Side-chain replacements in a minibinder designed against a RelE-family toxin

The target is the RelE-family toxin of a bacterial toxin-antitoxin system.

Target sequence: MSFEVKTTPHFEREAKILAKRYKSFKADMKDFIESLEKNPMQGDELSPGIRKIRLAIVSKGKGKSGGARVITYTICASESEGRVYLVDVYDKSDFSTVSVSILKKIISEQGIL

Starting binder sequence: MTKEEKEEKEEYLRSIMYSLEMAAAKALGASPEPVDTSSLLDNDDSEDTPADIVYALLFEIYKELVKQ

Folding the sequences together gives this model.
């Protein structure tokens, strides 16, 4: 599979907070993005095309379950090609849950559709 | 506070925080569109923009309100 990964303004603002908090975060994000390019069909599908994927933050030391969550939106051009948008990322210690209605609002307002 | 009540409070506050983030970004002239991931992966590329600073402040306010 071959997917182009794009980021969004909201995602970048949250990612800056995490990168300042955790030294490993940029390296963790690089590994994560490479994984998405190969297979964006990871984690839990919260709504059609919207997924929540666990991201381990190495310098936090809590594994995938205790690390961050990344919200993605995937648009398929074909069964094996498309685009994945990085919609939101959060430290599990900062936010305990995620709201699909808020995620849909972010997607609609970040110039994705 | 029950688990359900905490989650409802967090969701409500996060919705407000996001709305304020978007309004502030617009007022400050920040780009609204998706871009490639090069900025996320560069080790030494970015200082905070005004929109980044506002978001970080909203985030700290959120964290204080959730503690109550």
């Amino acid at each position: 599979m071959s997917f182009e990964v794009k980021t969004t303004p909201h995602f970048e603002r949250e990612a800056k907070i995490l990168a300042k908090r955790y030294k490993s975060f940029k390296a963790d994000m690089k590994d994560f993005i490479e994984s998405l390019e190969k297979n964006p069909m990871q984690g839990d599908e919260l709504s059609p095309g919207i997924r929540k994927i666990r991201l381990a933050i190495v310098s936090k030391g809590k594994g995938k379950s205790g690390g961050a969550r990344v919200i993605t939106y995937t648009i398929c051009a074909s069964e094996s090609e498309g685009r994945v948008y990085l919609v939101d990322v959060y430290d599990k210690s900062d936010f305990s849950t995620v709201s699909v209605s808020i995620l849909k609002k972010i997607i609609s307002e970040q110039g994705i559709l | 506070m029950t688990k359900e009540e905490k989650e409802e409070k967090e969701e409500y506050l996060r919705s407000i925080m996001y709305s304020l983030e978007m309004a502030a970004a617009k007022a400050l002239g920040a780009s609204p569109e998706p871009v490639d991931t090069s900025s996320l992966l560069d080790n030494d590329d970015s200082e905070d923009t005004p929109a980044d600073i506002v978001y970080a402040l909203l985030f700290e306010i959120y964290k204080e309100l959730v503690k109550q």

All structures, and all judgements of whether binding rises, falls or holds, are computed rather than measured.

1. P32N+D52Y scores far below the starting design, which remains the parent, the best design so far and the basis of each new mutant. Binder D52, in the second helix, forms a salt bridge with target K16, whereas P32 in the binder's loop only grazes the toxin. The mutant cannot be placed reliably. Losing the charge pair is a plausible cause, but the two replacements are not tested separately.

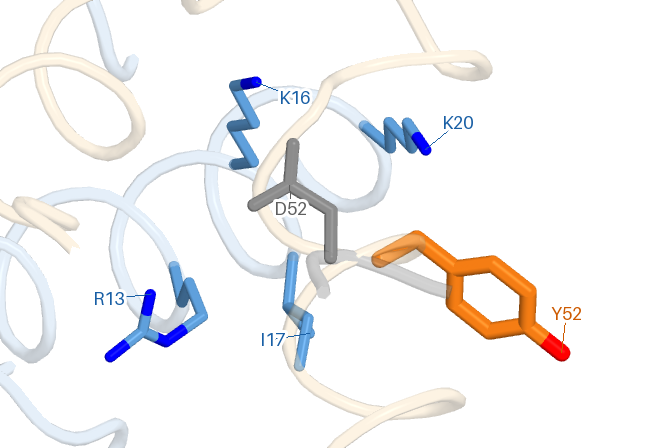
D52Y overlaid on the parent's pose near target R13, K16, I17 and K20, with the old side chain gray, the new one orange and target residues blue. Dashes in these pictures mark polar contacts in a single prediction; the text goes by what most predictions agree on, which may be fewer bonds.

2. Y18F+E33D+D42E is predicted to be tolerated, without gain, and the parent stays. In the binder's first helix, phenylalanine gives up the tyrosine's hydrogen bond to target E109 but still lies against H10, K105 and I106, suggesting that the ring matters more than the hydroxyl. In the loop, binder D33 remains peripheral, and position 42 loses its backbone hydrogen bond to target K26.

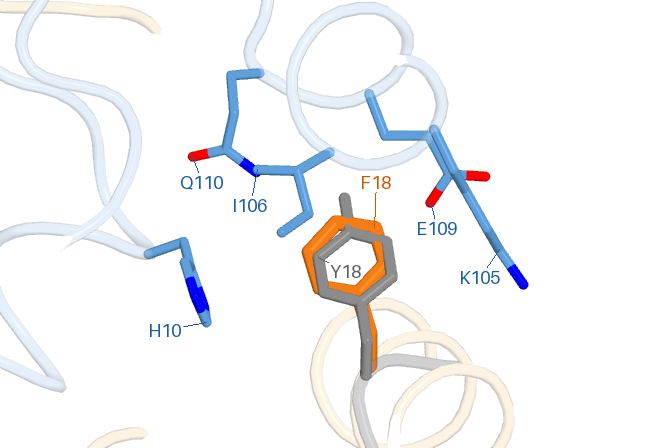
Y18F among target H10, K105, I106 and E109.

3. P34V+D36E+S39M is far less likely to bind, by the model, and is discarded. In the parent's loop, P34 rests against target K6, Y85 and Q110, binder S39 hydrogen-bonds to target E12, and binder D36 makes little contact. No dependable complex emerges for the mutant. Methionine cannot reproduce the serine's hydrogen bond and valine lacks proline's rigidity, so either replacement could unsettle the loop.

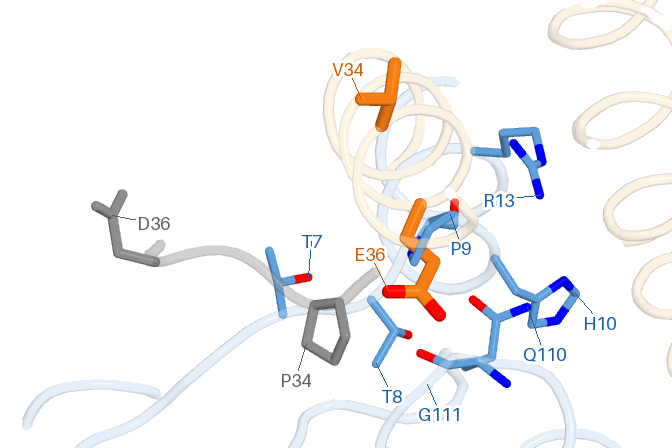
P34V and D36E superimposed on the parent's pose, near target T7, T8, P9 and Q110.

4. E21S+V35S scores level with the parent, which is retained. Shortening binder E21 in the first helix removes a hydrogen bond to target H10 and a salt bridge with R13, while binder Y18 shifts from target K105 and E109 toward D88 and I102. Binder position 35 keeps its hydrogen bond to target T7, a link between backbones that needs no particular side chain.

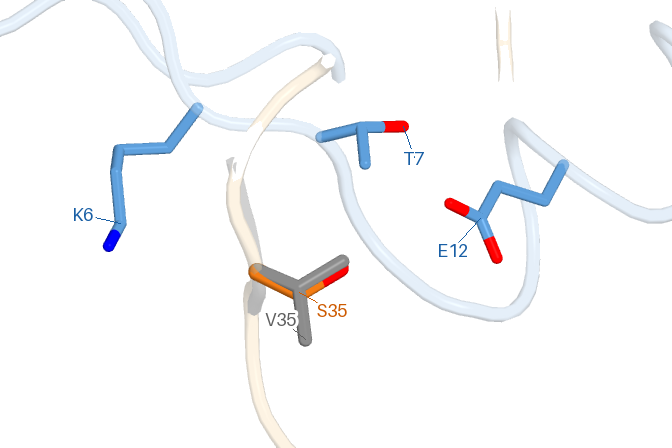
V35S beside target K6, T7 and E12.

5. E11D+D45P+D52E is expected to bind about as well as the parent and is not carried forward. Both exchanges between acids preserve a polar contact: binder D11 still hydrogen-bonds to target S99, and binder E52 still pairs with target K16. Proline at loop position 45 removes a salt bridge with target K26, which appears dispensable in this combination.

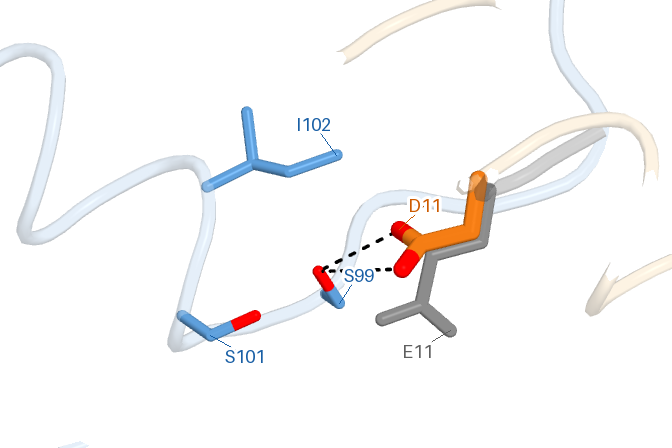
E11D with target S99, S101 and I102.

6. L40E+S46Q is a predicted loss, so the parent stands. Binder L40 nestles against target T7, F11 and E12, whereas glutamate finds no lasting contact, and neighbouring loop residues lose their bonds to target E12 and K26. Binder position 46 merely brushes target K16 before and after. The likelier cause, though not isolated, is a charge placed where a hydrophobic side chain holds the loop down.

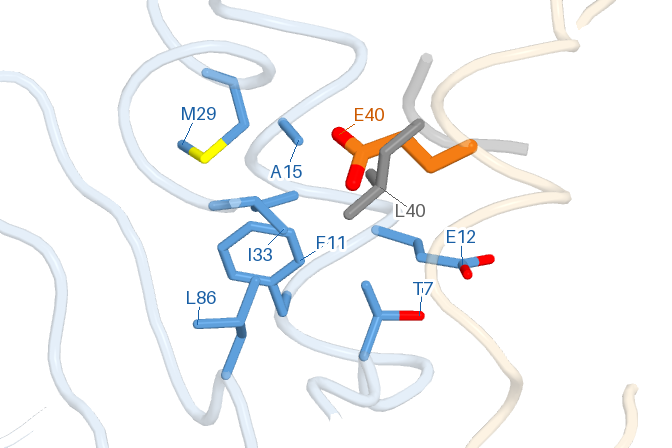
L40E facing target T7, F11, E12 and I33.

7. P34Y is predicted to be severely damaging and is rejected. The binder's compact proline sits against target K6, Y85 and Q110, and with tyrosine no convincing binding arrangement is found. This single replacement shows that the position is sensitive. The larger ring may not fit, or the loop may depend on the backbone restraint that proline supplies.

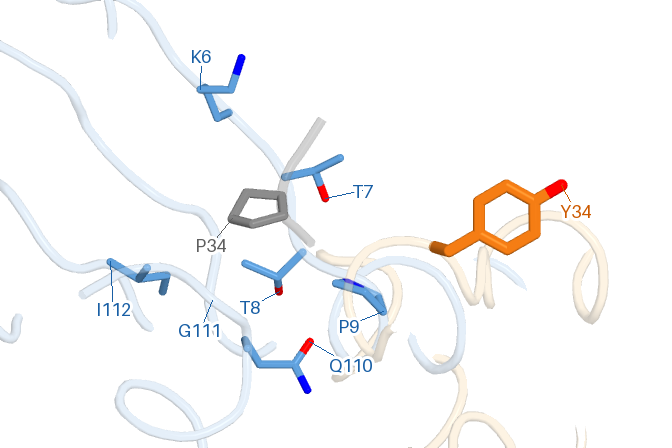
P34Y laid over the parent's pose, among target K6, T8, Q110 and I112.

8. R14E+E21L is expected to be a much weaker binder, leaving the parent in place. Binder R14, in the first helix, forms a salt bridge with target D88 and leans on F95, while binder E21 engages target H10 and R13. The mutant's placement is uncertain. Since mutant 4 tolerates losing the E21 bonds, repulsion between the new glutamate and target D88 is a reasonable inference, although leucine may do harm of its own.

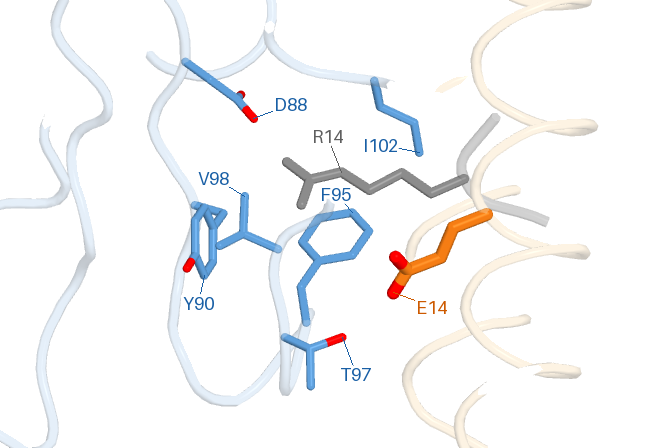
R14E overlaid on the parent's pose near target D88, Y90, F95 and I102.

9. Y18E+S31V+E47D scores far below the parent and is dropped. Binder Y18 lies across target H10, K105 and I106, whereas the binder's S31 and E47 are at the fringe of the interface. With no trustworthy structure for the mutant, the explanation is tentative: glutamate removes the aromatic surface that phenylalanine preserves and brings negative charge close to target E109.

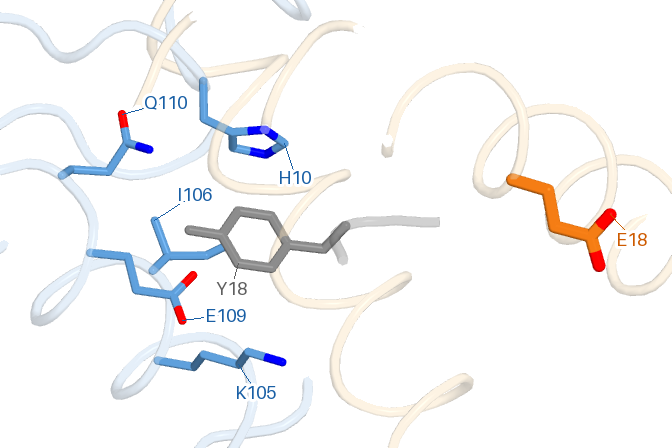
Y18E superimposed on the parent's pose, with target H10, K105, I106 and E109.

10. A30R brings a large predicted loss and is not kept. This alanine in the binder's loop has only glancing contact with target R13, and the mutant has no well-defined bound position. Crowding or repulsion between the two arginines is conceivable, but the contacts alone do not explain so large an effect.

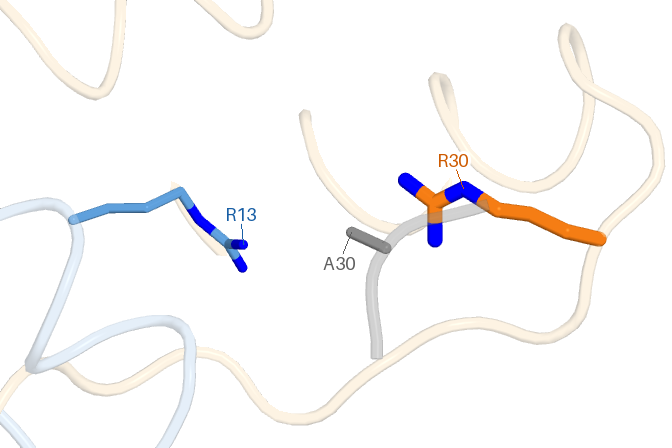
A30R placed on the parent's pose beside target R13.

11. V35Q is predicted to be neutral, and the parent is unchanged. Like valine and serine before it, the binder's glutamine keeps the main-chain hydrogen bond to target T7 and adds no further contact. The position seems to accept varied side chains as long as its backbone stays paired with the target's.

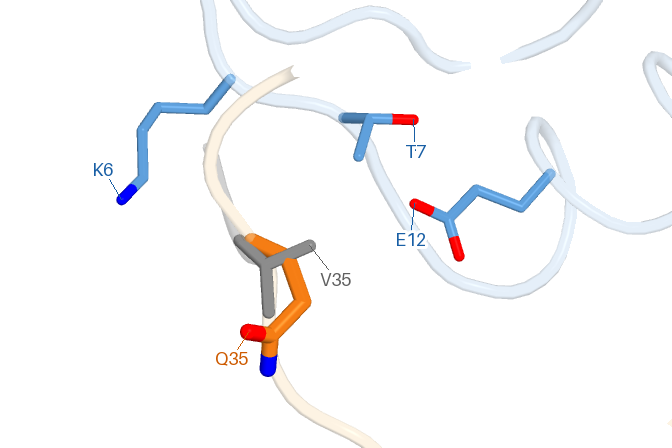
V35Q next to target K6, T7 and E12.

12. R14Q+P32T+V35H is expected to be a stronger binder and becomes the parent. Binder Q14 gives up the salt bridge with target D88, but stays against F95 and hydrogen-bonds to the backbone of target T97. Binder H35 retains the backbone link to target T7 while adding contact with T7 and E12, including a hydrogen bond to the latter. Binder T32 remains marginal, and binder E11 loses its hydrogen bond to target S99. The new contacts at positions 14 and 35 could both contribute, but their effects cannot be separated.

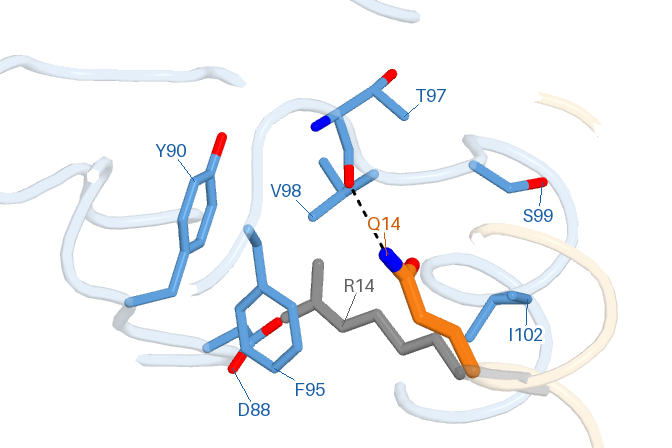
R14Q among target D88, F95, T97 and I102.

13. M22F+D36T scores above the parent, and both replacements are carried forward. Binder M22, in the first helix, scarcely reaches the target, whereas phenylalanine settles against target H10, I106 and E109. Binder position 36 stays at the periphery, and binder E11 regains its hydrogen bond to target S99. A broad, flat ring covering more of the surface beside binder Y18 is the likelier source of the gain, although it is not tested alone.

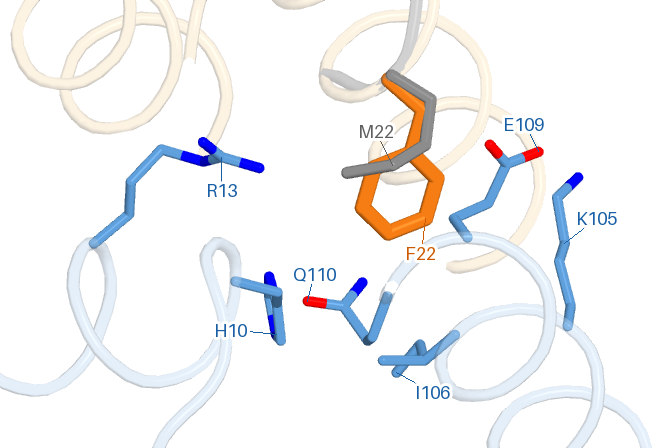
M22F with target H10, R13, I106 and E109.

14. F22N+L41S+D45T is much less likely to bind, by the model, and is set aside. Binder N22 hydrogen-bonds to target E109 but loses the ring's contact with H10 and I106. In the loop, binder S41 no longer reaches target K30 and I33, and binder T45 cannot form the salt bridge with target K26. Because mutant 5 tolerates losing that bridge, removal of the two hydrophobic side chains probably matters more.

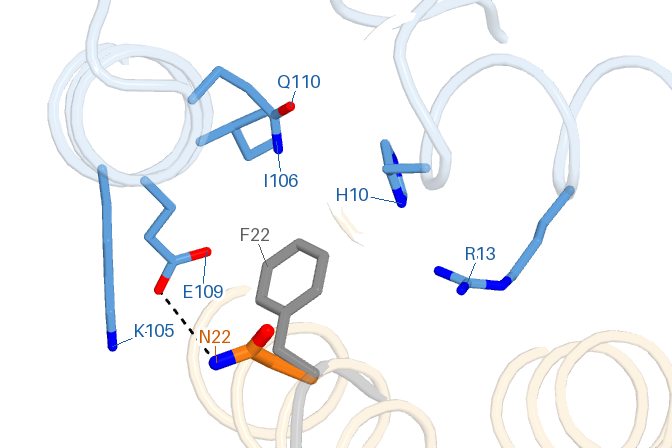
F22N facing target H10, K105, I106 and E109.

15. F59V is predicted to be advantageous and gives the next parent. In the second helix, binder F59 contacts target I17, D94 and F95. Valine keeps only the contact with F95, while binder A56 now meets target I17. The gain belongs to this replacement alone, even though the residue itself touches less of the target. One reading is that a smaller hydrophobic side chain lets the helix seat more comfortably.

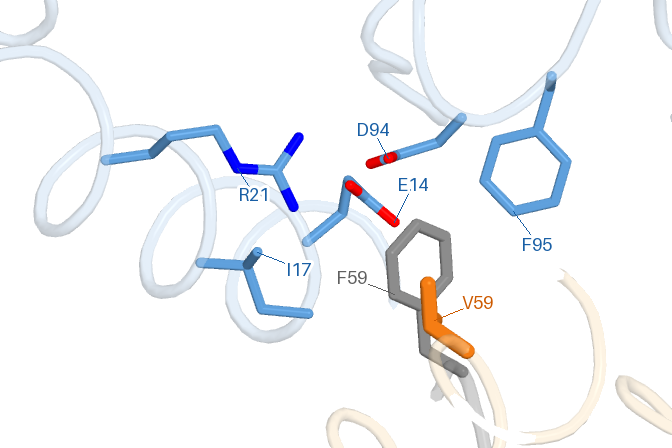
F59V near target I17, R21, D94 and F95.

16. Q14W+S31R+Y55N scores far below the parent and is not adopted. Binder W14 spreads over target F95, V98, S99, I102 and L103 but forfeits the hydrogen bond to T97. In the second helix, binder N55 keeps the tyrosine's hydrogen bond to target E14 and its contact with R13, yet loses H10 and I17. Binder R31 stays peripheral, and binder F22 loses contact with target H10 and I106. The tryptophan's bulk may displace the first helix, the missing tyrosine ring may be costly, or both.

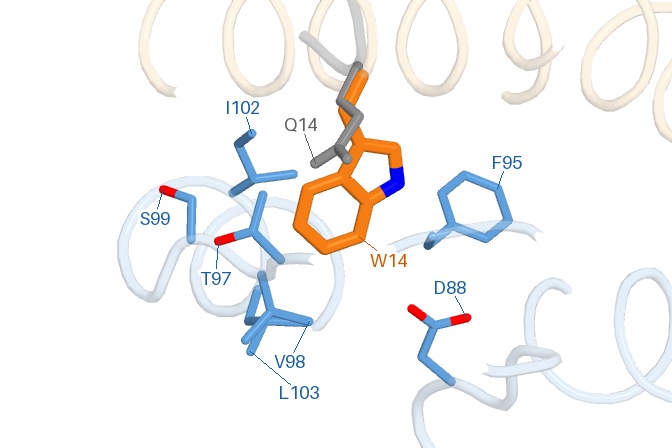
Q14W against target F95, V98, S99, I102 and L103.

17. D42E+S46Y yields no clear predicted gain or loss, so the parent is kept. Binder E42 preserves the backbone hydrogen bond to target K26. Tyrosine at loop position 46 lies along target K16, A19 and K26, where serine only skims K16. The contacts do not explain why this added coverage brings no benefit.

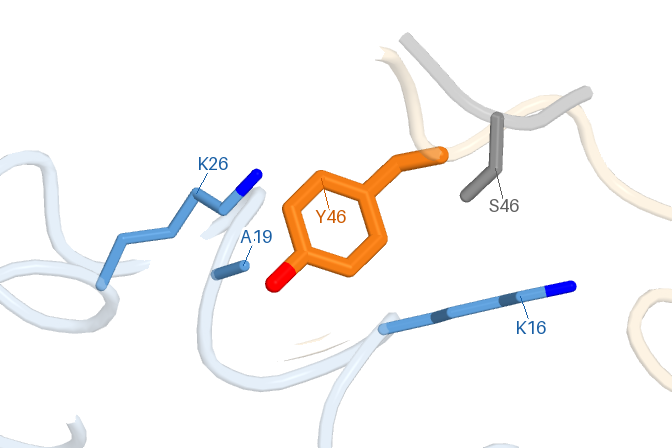
S46Y alongside target K16, A19 and K26.

18. F22I is expected to be a weaker binder, and phenylalanine stays. Isoleucine loses the ring's close fit against target H10, I106 and E109, only grazing R13, E109 and Q110. Neighbouring binder Y18 also loses contact with target H10 and I102. Together with methionine and asparagine at this position, the result suggests that the ring's shape supplies something that neither an aliphatic nor a small polar side chain can.

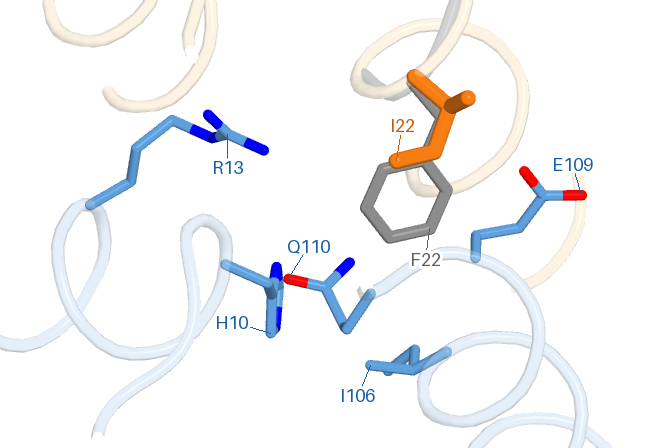
F22I near target H10, R13, I106 and E109.

19. E11S is predicted to be tolerated but does not displace the parent. Binder E11, in the first helix, hydrogen-bonds to target S99 and S101 and rests on I102, whereas the shorter serine hardly reaches this patch. These bonds appear to contribute little, perhaps because water can satisfy the same polar groups.

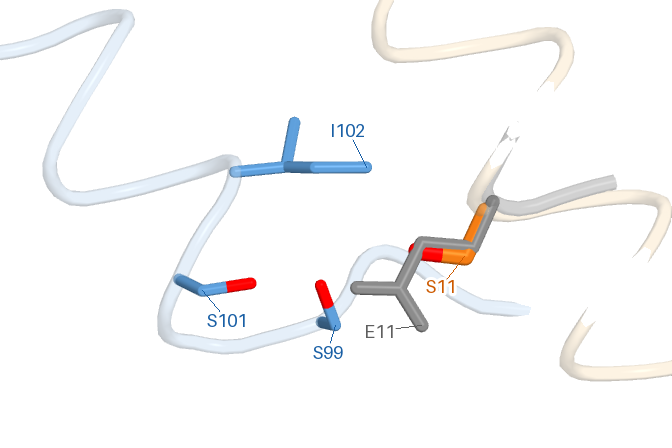
E11S beside target S99, S101 and I102.

The best design overall is mutant 15, which carries R14Q+M22F+P32T+V35H+D36T+F59V. It scores far above the starting design, and its interface is predicted with confidence.

Final binder sequence: MTKEEKEEKEEYLQSIMYSLEFAAAKALGASTEPHTTSSLLDNDDSEDTPADIVYALLVEIYKELVKQ

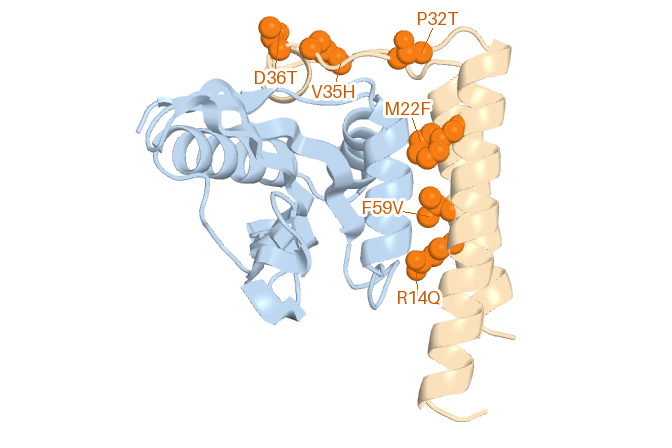
The whole final complex, with the target pale blue, the binder pale orange and the side chains that differ from the start shown as orange spheres.

The predictions favor a binder that meets this toxin with both helices and the loop between them. In the first helix, they favor aromatic rings at positions 18 and 22, covering target H10 and I106. Tyrosine or phenylalanine serves at 18, and phenylalanine is the best of the residues tried at 22. Binder position 14, near target D88, F95 and T97, accommodates glutamine or arginine, while mutants that include glutamate or tryptophan there fare poorly.

In the binder's loop, the predictions favor keeping P34 and A30 and, on evidence from combined replacements, the hydrophobic L40 and L41 against target F11 and I33. Binder position 35 pairs with target T7 through its backbone and accepts several side chains, of which histidine also engages target E12. In the second helix, valine is preferred to phenylalanine at position 59, opposite target F95. The binder's Y55 ring and an acid at position 52 facing target K16 also seem worth keeping, though neither is tested alone.

The changes to avoid, by these predictions, are exchanging well-seated hydrophobic side chains for polar ones, putting a bulky ring at binder position 34, and bringing like charges toward target D88, E109 or R13. The side-chain polar bonds at binder positions 11, 21 and 45 appear more expendable, and extra contact does not by itself improve predicted binding.